Fitting an antibody to a fungal Tudor domain

A surface that mixes charged side chains, exposed backbone and small nonpolar patches sets a binder several problems at once: it must pair the charges, replace hydrogen bonds to water and cover the patches without crowding them. Here that surface belonged to the hypervirulence associated protein TUDOR domain-containing protein from leotiomyceta, and the binder was an antibody Fv.

Target sequence: MPQYKEGQNVRYKPVGGPDSNTPESTGCIMSVLTEPGTQAGRNVDASESRPRYEIENQNTGKTTTIYEENILGTV

Starting design: VH: QVQLPESGPRLVKPSETLSLTCSVSGEDISSSDFEVTWIRQHPGKGLEWIGNIFTTGRPNYSPSLKTRLTISIDTSKNQFYLRLNSATAADTAVYYCARPGEEDDEEEADVLITVVWGQGTTVTVSS VL: DIVMTQSPLSLPVTPGEPASISCRSSQSHLYSNSDITVDWYLQKPGQSPQLLIYLNSDRASGVPDRFSGSGSGTYFTLKISRVEAEDVGVYYCMQASQLTQTFGQGTKVEIK

A model of the two together, with the target as the first chain:
């Protein structure tokens, strides 16, 4: 179900959907959730059909959490 | 601006159900990333986390309240609900709803976190 | 259940001086081996709480840089480098690492 795994470097949109005007970023996947849990200090819903990714931003070092649809591809 | 006014009866009789509504304005809660957290504050005391709910309808509850607590959502009304059965005087508190938000940090191509809180509504449980 | 214990519970301050509040968790790790992380909130008199710090050390949107957070394991600290009169209120830490969350008891900061 998840397309990506820990350790992969990806391009992603940190805020909004994949088609938003938000600048894209690059980062490293730190964890993958396929059931409800916490990522980046936030409670998130997740499932096998809609996995959620914790990503460390390569430029800022800050961690965020996004759904797979916000990941644009591997680097 | 997202706003989260809480509303409901301000006086509840013991053994009855405490029912509150968090109304959301400035945002459509059918968004998949939206969640609401319920928090209360007893008179002269600190904050107590009650529970949350995701827009998918999945709630999480404080273990101490779980057996009496229901949190629900109605996306067509843009509202979230708190129900606490079998109210006692110990449930007297100010009740808040709160919602985490994200802002674009365009300069850093990153995210800034914020949390929006309602103004709070006081509920008294008394005969 | 993770218990968060704050110290001190009351903190009289002089404007212009630094201030420090600590928060200790009853556990250092979650069931999933993830570390405990904390958020910090301020409730000014007569207001709803506001987020100051999330994920131990990241400032929320609009929070002045005189506020900083640090810590890991079971011990977490909020520091104010130079207290201003507007900083009075009750500060809470909250463990933000589980689906169920818990607040500390609060630290009341007031001008001497």
């Amino acid at each position: 179900m998840p397309q990506y795994k820990e350790g992969q470097n990806v391009r992603y949109k940190p805020v909004g959907g994949p088609d938003s005007n938000t600048p894209e970023s690059t980062g490293c996947i730190m964890s993958v959730l396929t059931e409800p849990g916490t990522q980046a200090g936030r409670n998130v819903d997740a499932s096998e059909s809609r996995p959620r990714y914790e990503i460390e931003n390569q430029n800022t070092g800050k961690t965020t959490t996004i759904y797979e649809e916000n990941i644009l591809g591997t680097v | 601006q997202v706003q989260l006014p809480e509303s409901g009866p301000r006086l509840v009789k013991p053994s009855e159900t405490l029912s509150l509504t968090c109304s959301v304005s400035g945002e459509d809660i059918s968004s998949s990333d939206f969640e609401v957290t319920w928090i209360r504050q007893h008179p002269g005391k600190g904050l107590e986390w009650i529970g949350n709910i995701f827009t998918t309808g999945r709630p999480n509850y404080s273990p101490s309240l779980k057996t009496r607590l229901t949190i629900s959502i109605d996306t067509s009304k843009n509202q979230f609900y708190l129900r606490l059965n079998s109210a006692t005087a110990a449930d007297t508190a100010v009740y808040y709803c709160a919602r985490p938000g994200e802002e674009d940090d365009e300069e850093e191509a990153d995210v800034l976190i914020t949390v929006v809180w309602g103004q709070g509504t006081t509920v008294t449980v008394s005969s | 259940d993770i218990v968060m214990t704050q110290s001190p519970l009351s903190l009289p301050v002089t404007p212009g001086e630094p201030a420090s509040i600590s928060c200790r968790s009853s556990q250092s790790h979650l069931y999933s081996n993830s570390d405990i992380t904390v958020d910090w909130y301020l409730q000014k008199p007569g207001q709803s709480p506001q987020l100051l710090i999330y994920l131990n050390s990241d400032r929320a949107s609009g929070v002045p840089d005189r506020f900083s957070g640090s810590g890991s394991g079971t011990y977490f600290t909020l520091k104010i480098s130079r207290v201003e009169a507007e900083d009075v209120g009750v500060y809470y830490c909250m463990q933000a690492s589980q689906l169920t969350q818990t607040f500390g008891q609060g630290t009341k900061v007031e001008i001497k």

All structures and binding outcomes were computed, not measured. Numbering runs sequentially along each chain rather than following an antibody scheme.

1. Heavy-chain Val111, which rested against target Val15 from CDR-H3, was changed to Ile. The prediction flagged a possible affinity loss. Ile reached target Pro14 and Thr64 as well, but heavy-chain Glu106 lost target Pro23, suggesting that the extra bulk shifted the loop.

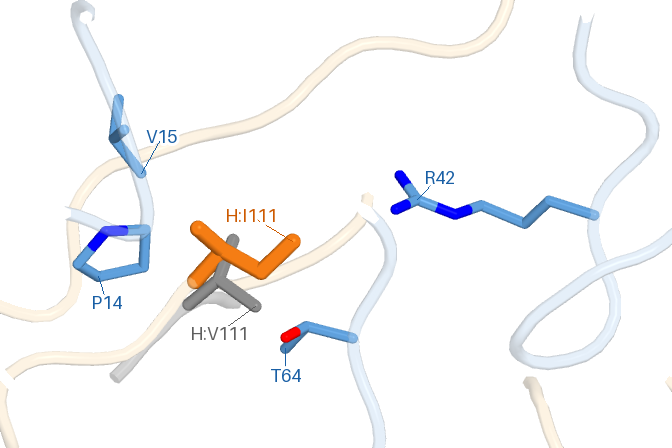
Heavy-chain Val111 to Ile, with the old side chain gray, the new orange, and target Pro14, Val15, Arg42 and Thr64 blue. Only one of the repeated predictions is pictured each time, with dashes for its possible hydrogen bonds; the text counts only contacts that most of the models share.

2. Heavy-chain Thr56 to Gly altered a CDR-H2 residue that hydrogen-bonded to target Asp45. Predicted affinity worsened. Gly made no lasting contact, so the missing hydroxyl probably mattered; light-chain Asp35 also came near the like-charged target Glu54.

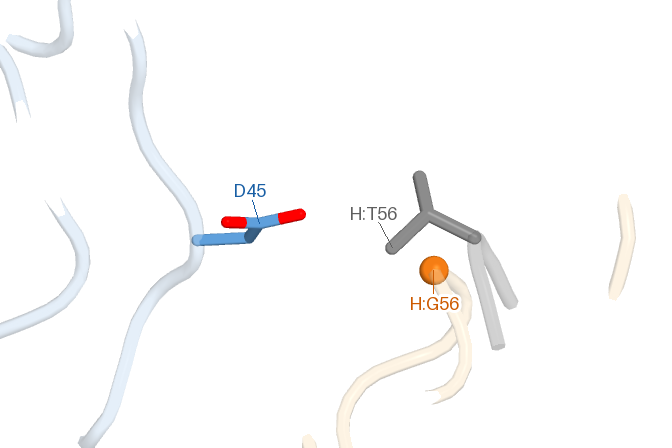
Heavy-chain Thr56 to Gly, beside target Asp45.

3. Light-chain Leu55, lying against target Ala40 from CDR-L2, became Trp. Carrying this mutation, the antibody was predicted to bind far more weakly. The variant could not be placed reliably, so contacts offered no explanation.

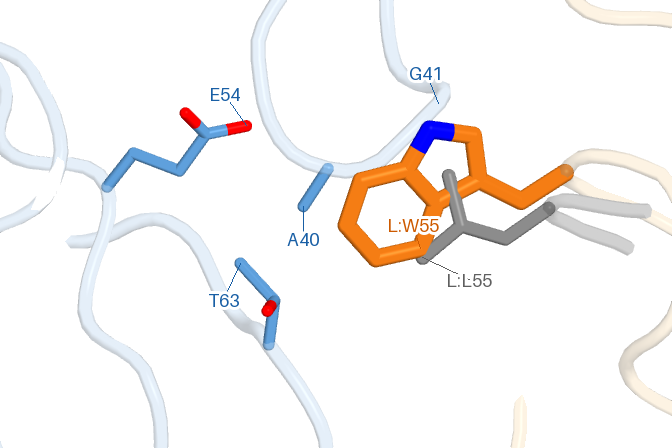
Light-chain Leu55 to Trp, with target Ala40, Gly41, Glu54 and Thr63.

4. Heavy-chain Thr56, the partner of target Asp45, was changed to His. For modelled binding, this was detrimental. The pose was uncertain, although a ring may be a poor substitute for a small hydroxyl donor.

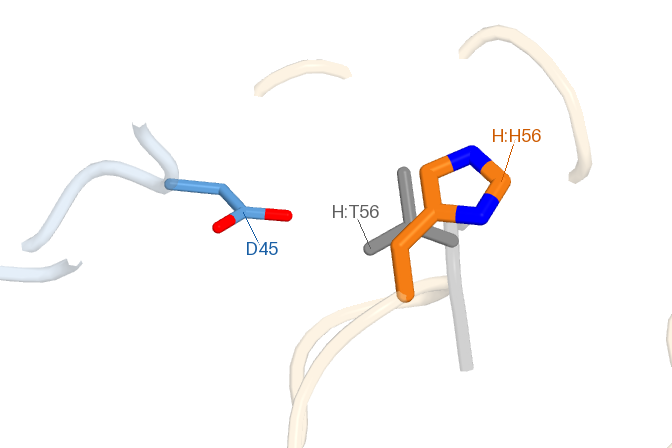
Heavy-chain Thr56 to His, near target Asp45.

5. Light-chain Leu99 to Phe changed a CDR-L3 residue that covered target Pro36, Gly37 and Asn43 and hydrogen-bonded to Asn43 through its backbone. A possible affinity loss was predicted. Phe kept that bond but stopped packing against Asn43, and light-chain Ser97 lost its backbone bond to target Thr38. The flat ring probably fitted less well.

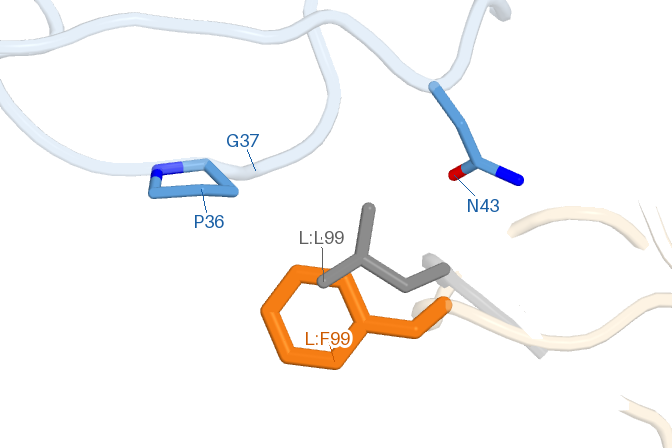
Light-chain Leu99 to Phe, with target Pro36, Gly37 and Asn43.

6. This variant combined heavy-chain Phe54 to Pro, heavy-chain Asp104 to Ser and light-chain Leu55 to Ile. On the target, Phe had covered Asn43, Val44 and Asp45, Asp had grazed Val15, Thr22 and Pro23, and Leu had met Ala40. Computed affinity fell sharply. No dependable pose emerged; losing the aromatic surface was one plausible cause.

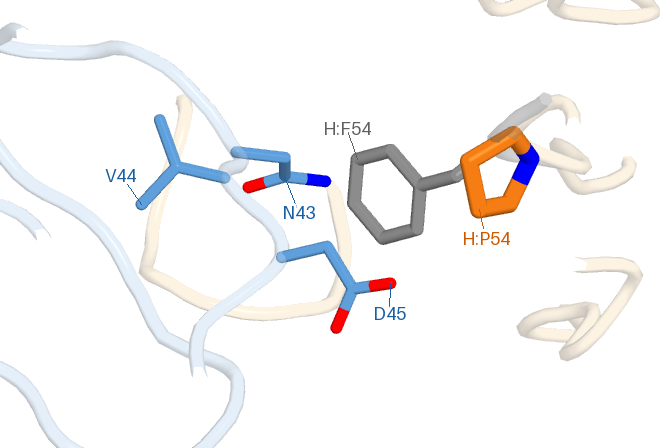
Heavy-chain Phe54 to Pro, overlaid on the working design's pose, with target Asn43, Val44 and Asp45.

7. Heavy-chain Glu103 to Asp came with light-chain Leu55 to His. Glu had brushed target Val15, while Leu touched target Ala40. With both mutations, the antibody was expected to be a weaker binder. Asp held no steady contact, His reached target Ala40, Gly41 and Thr63, and heavy-chain Glu108 left target Thr60. These contacts did not single out a cause.

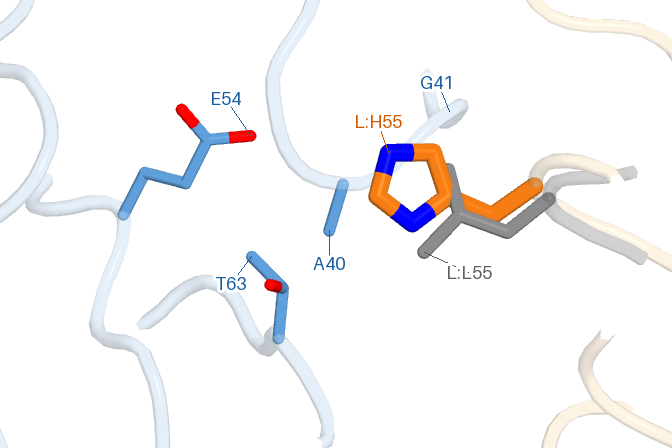
Light-chain Leu55 to His, with target Ala40, Gly41, Glu54 and Thr63.

8. Heavy-chain Asp33 to Trp and Phe54 to Tyr accompanied light-chain Gln98 to Ala. On the target, Asp had salt-bridged Arg52 and touched Tyr67, Phe had covered Asn43 through Asp45, and Gln had skimmed Thr38 and Asn43. For predicted binding, the combination was severely detrimental. Its geometry was unreliable, but Trp could not supply the salt bridge, which may have contributed.

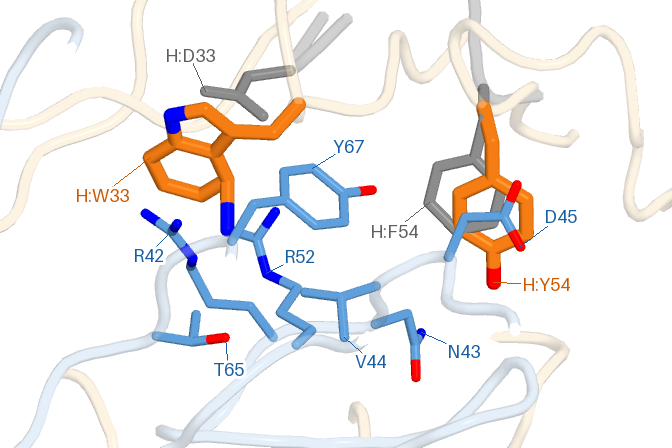
Heavy-chain Asp33 to Trp and Phe54 to Tyr, with target residues including Asn43, Asp45, Arg52 and Tyr67.

9. Light-chain Ala96, just within reach of target Thr38, Gly41 and Arg42 in CDR-L3, became Val. The prediction flagged a possible affinity gain, and this became the working design. Val settled against Gly41 and Arg42. Its added methyl groups probably filled a gap, outweighing the lost backbone bond from light-chain Ser97 to target Thr38.

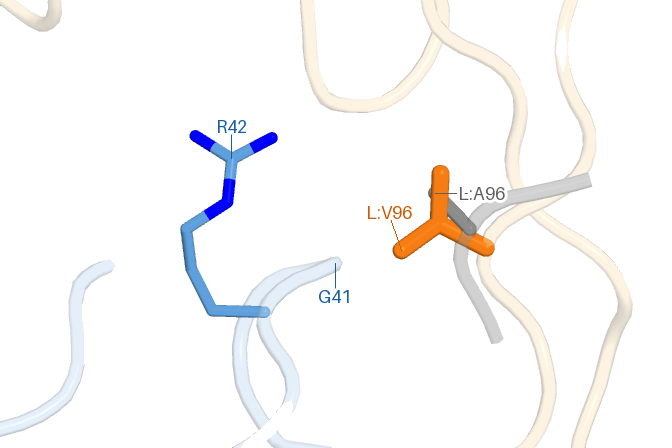
Light-chain Ala96 to Val, beside target Gly41 and Arg42.

10. Heavy-chain Thr56 to Asp and light-chain Leu55 to Phe replaced the partners of target Asp45 and Ala40, respectively. Modelled affinity worsened greatly. The new Asp sat near Asp45, probably exchanging a hydrogen bond for repulsion. Phe spread over target Ala40, Gly41 and Thr63 while light-chain Val96 lost Gly41, so either mutation could have contributed.

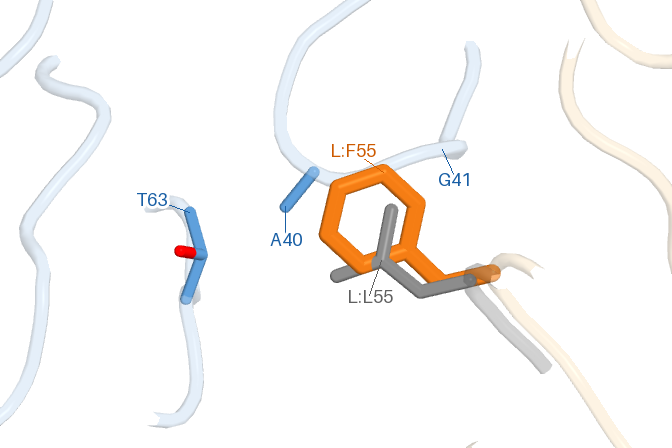
Light-chain Leu55 to Phe, with target Ala40, Gly41 and Thr63.

11. Heavy-chain Glu35 to Asn and Asp104 to Tyr were joined by light-chain Ser34 to Arg. Glu had grazed target Asn43, Asp by then hydrogen-bonded to target Thr22, and Ser had no steady partner. Carrying all three, the antibody was predicted to bind more strongly and became the working design. On the target, Asn bonded to the Asn43 backbone, Tyr covered Pro14, Val15, Thr22 and Pro23, and Arg salt-bridged Glu54. Any of these might have offset the few CDR-H3 contacts lost elsewhere.

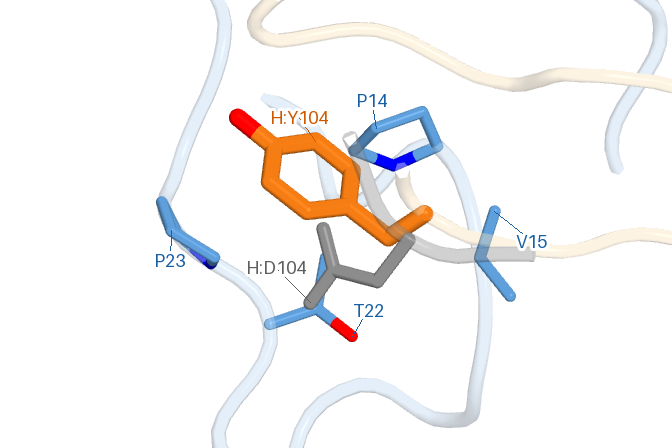
Heavy-chain Asp104 to Tyr, with target Pro14, Val15, Thr22 and Pro23.

12. Heavy-chain Thr56 to Ser was paired with light-chain Gln101 to Glu. Thr had bonded to target Asp45, while Gln by then only brushed target Asn43. For computed binding, the pair was beneficial, and both were kept. Ser preserved the bond and Glu remained peripheral. The gain may have been indirect: heavy-chain Arg58 bonded to the backbone of target Ala46, and the light-chain Gln98 backbone to target Thr38.

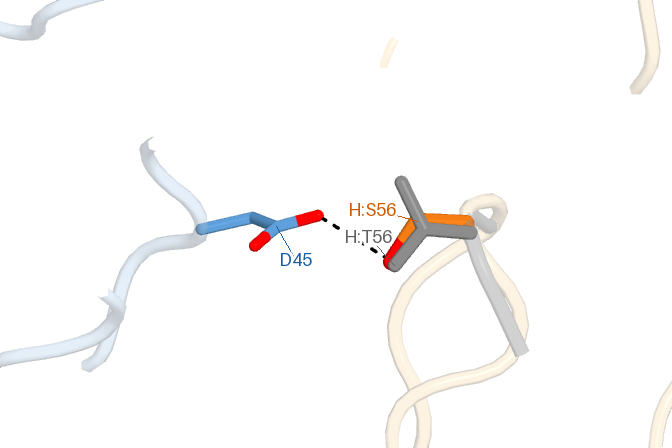
Heavy-chain Thr56 to Ser, beside target Asp45.

13. Heavy-chain Tyr104 to Arg and light-chain Leu99 to Gln changed the residues covering the target patches around Val15 and Pro36, respectively. The prediction flagged a large possible affinity loss. Arg retained only target Thr22 and Pro23. Gln added hydrogen bonds to target Gly37 and Asn43, but bonds elsewhere disappeared. New polar contacts may not have repaid the cost of shedding water and losing nonpolar cover.

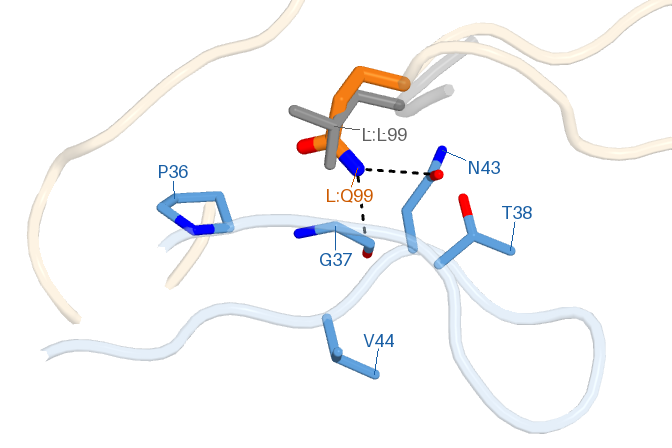
Light-chain Leu99 to Gln, with target Pro36, Gly37, Thr38, Asn43 and Val44.

14. Heavy-chain Phe34 to Tyr and light-chain His29 to Arg altered residues without steady target contacts. Predicted affinity was roughly maintained, and the working design stood. Neither replacement engaged the target, which probably explained the result.

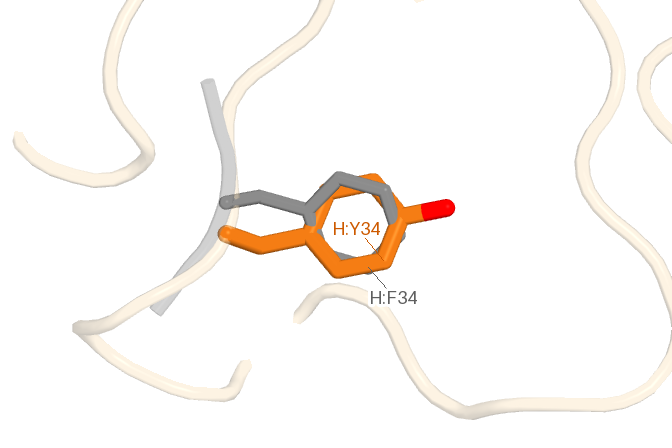
Heavy-chain Phe34 to Tyr, with no target residue near enough to draw.

15. Heavy-chain Ile113 to Trp came with light-chain Leu55 to Gln. Ile had skimmed target Arg42, and Leu had rested on target Ala40. So altered, the antibody was expected to bind much like the working design, and neither mutation was kept. Trp covered target Ala40 through Arg42, and Gln bonded to the Ala40 backbone. Why the extra contacts brought no gain was unclear.

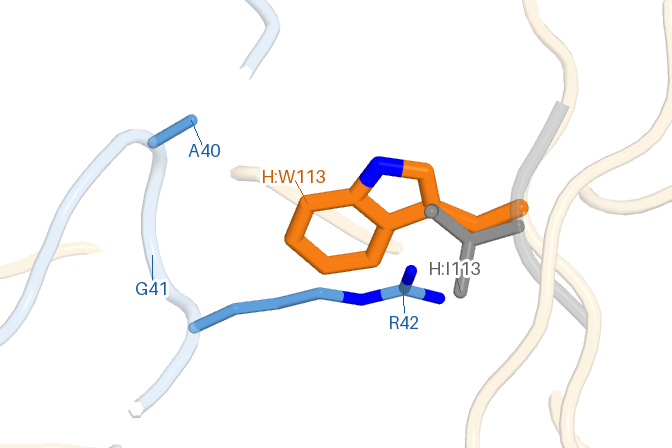
Heavy-chain Ile113 to Trp, with target Ala40, Gly41 and Arg42.

16. Heavy-chain Ile113, at the edge of target Arg42, became Met, and light-chain Tyr54, a framework residue without a steady partner, became His. For modelled binding, the pair was neutral and was not retained. Met lay against Arg42, while His bonded to the target Ala40 backbone and touched Gly41. Losing the backbone bond from light-chain Thr100 to target Asn43 may have cancelled these additions.

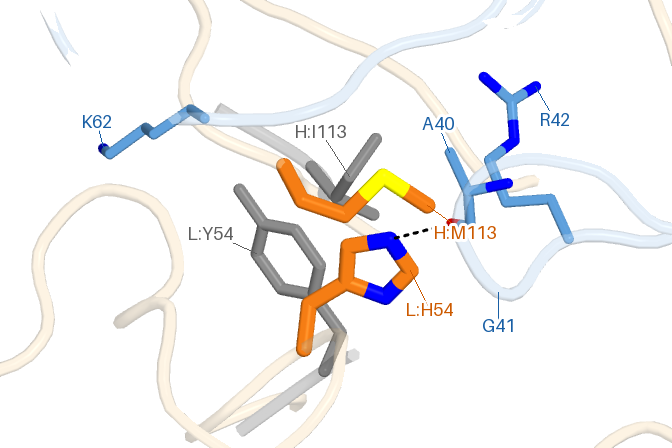
Light-chain Tyr54 to His and heavy-chain Ile113 to Met, with target Ala40, Gly41, Arg42 and Lys62.

17. Light-chain Ser97 to Leu accompanied light-chain Leu99 to Ile. Ser had grazed target Thr38 and Asn43, while Leu had covered target Pro36, Gly37 and Asn43. A large possible affinity loss was predicted. The new Leu only brushed Thr38, and Ile kept just the Asn43 packing, without the backbone bond. Branching nearer the backbone may have unsettled CDR-L3, though neither mutation was tested alone.

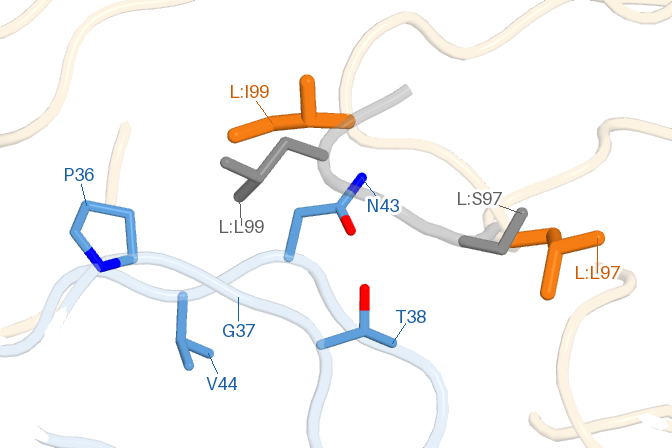
Light-chain Leu99 to Ile and Ser97 to Leu, with target Pro36, Gly37, Thr38, Asn43 and Val44.

The best design overall was variant 12, which had a confidently modelled interface and was predicted to bind far better than the start. It carried heavy-chain Glu35 to Asn, Thr56 to Ser and Asp104 to Tyr, with light-chain Ser34 to Arg, Ala96 to Val and Gln101 to Glu.

Final design: VH: QVQLPESGPRLVKPSETLSLTCSVSGEDISSSDFNVTWIRQHPGKGLEWIGNIFTSGRPNYSPSLKTRLTISIDTSKNQFYLRLNSATAADTAVYYCARPGEEYDEEEADVLITVVWGQGTTVTVSS VL: DIVMTQSPLSLPVTPGEPASISCRSSQSHLYSNRDITVDWYLQKPGQSPQLLIYLNSDRASGVPDRFSGSGSGTYFTLKISRVEAEDVGVYYCMQVSQLTETFGQGTKVEIK

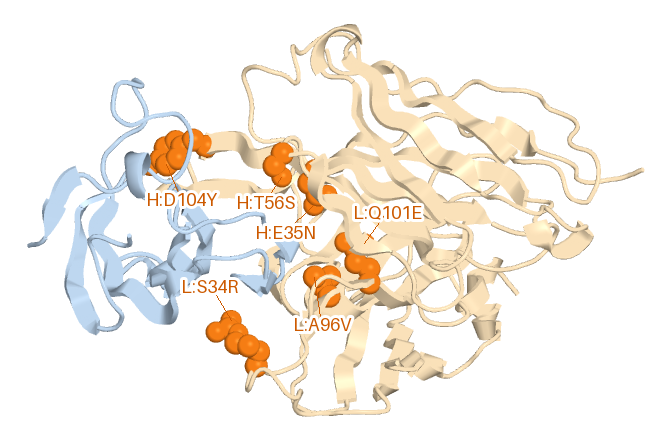
The final complex, with the target pale blue, the binder pale orange and side chains that differ from the start as orange spheres.

The predictions favored closely fitted cover along target Pro36 through Asp45, supplied by light-chain Leu55, Val96 and Leu99 and heavy-chain Phe54. Val96 was the only gain isolated by a single mutation. The favored design also laid an aromatic ring, heavy-chain Tyr104, across the target patch around Val15 and Pro23.

For the polar surface, the predictions favored a small hydroxyl at heavy-chain position 56 facing target Asp45, and a design with hydrogen bonds from heavy-chain Asn35 to target Asn43 and from heavy-chain Asp110 to target Asn57 and Thr60. Its charges were complementary: heavy-chain Asp33 met target Arg52, heavy-chain Arg58 met target Asp45, and light-chain Arg34 met target Glu54.

They disfavored Trp at light-chain position 55, Ile at heavy-chain position 111, and every variant that removed the hydroxyl at heavy-chain position 56 or replaced light-chain Leu99. Fit appeared to matter more than simply adding contacts.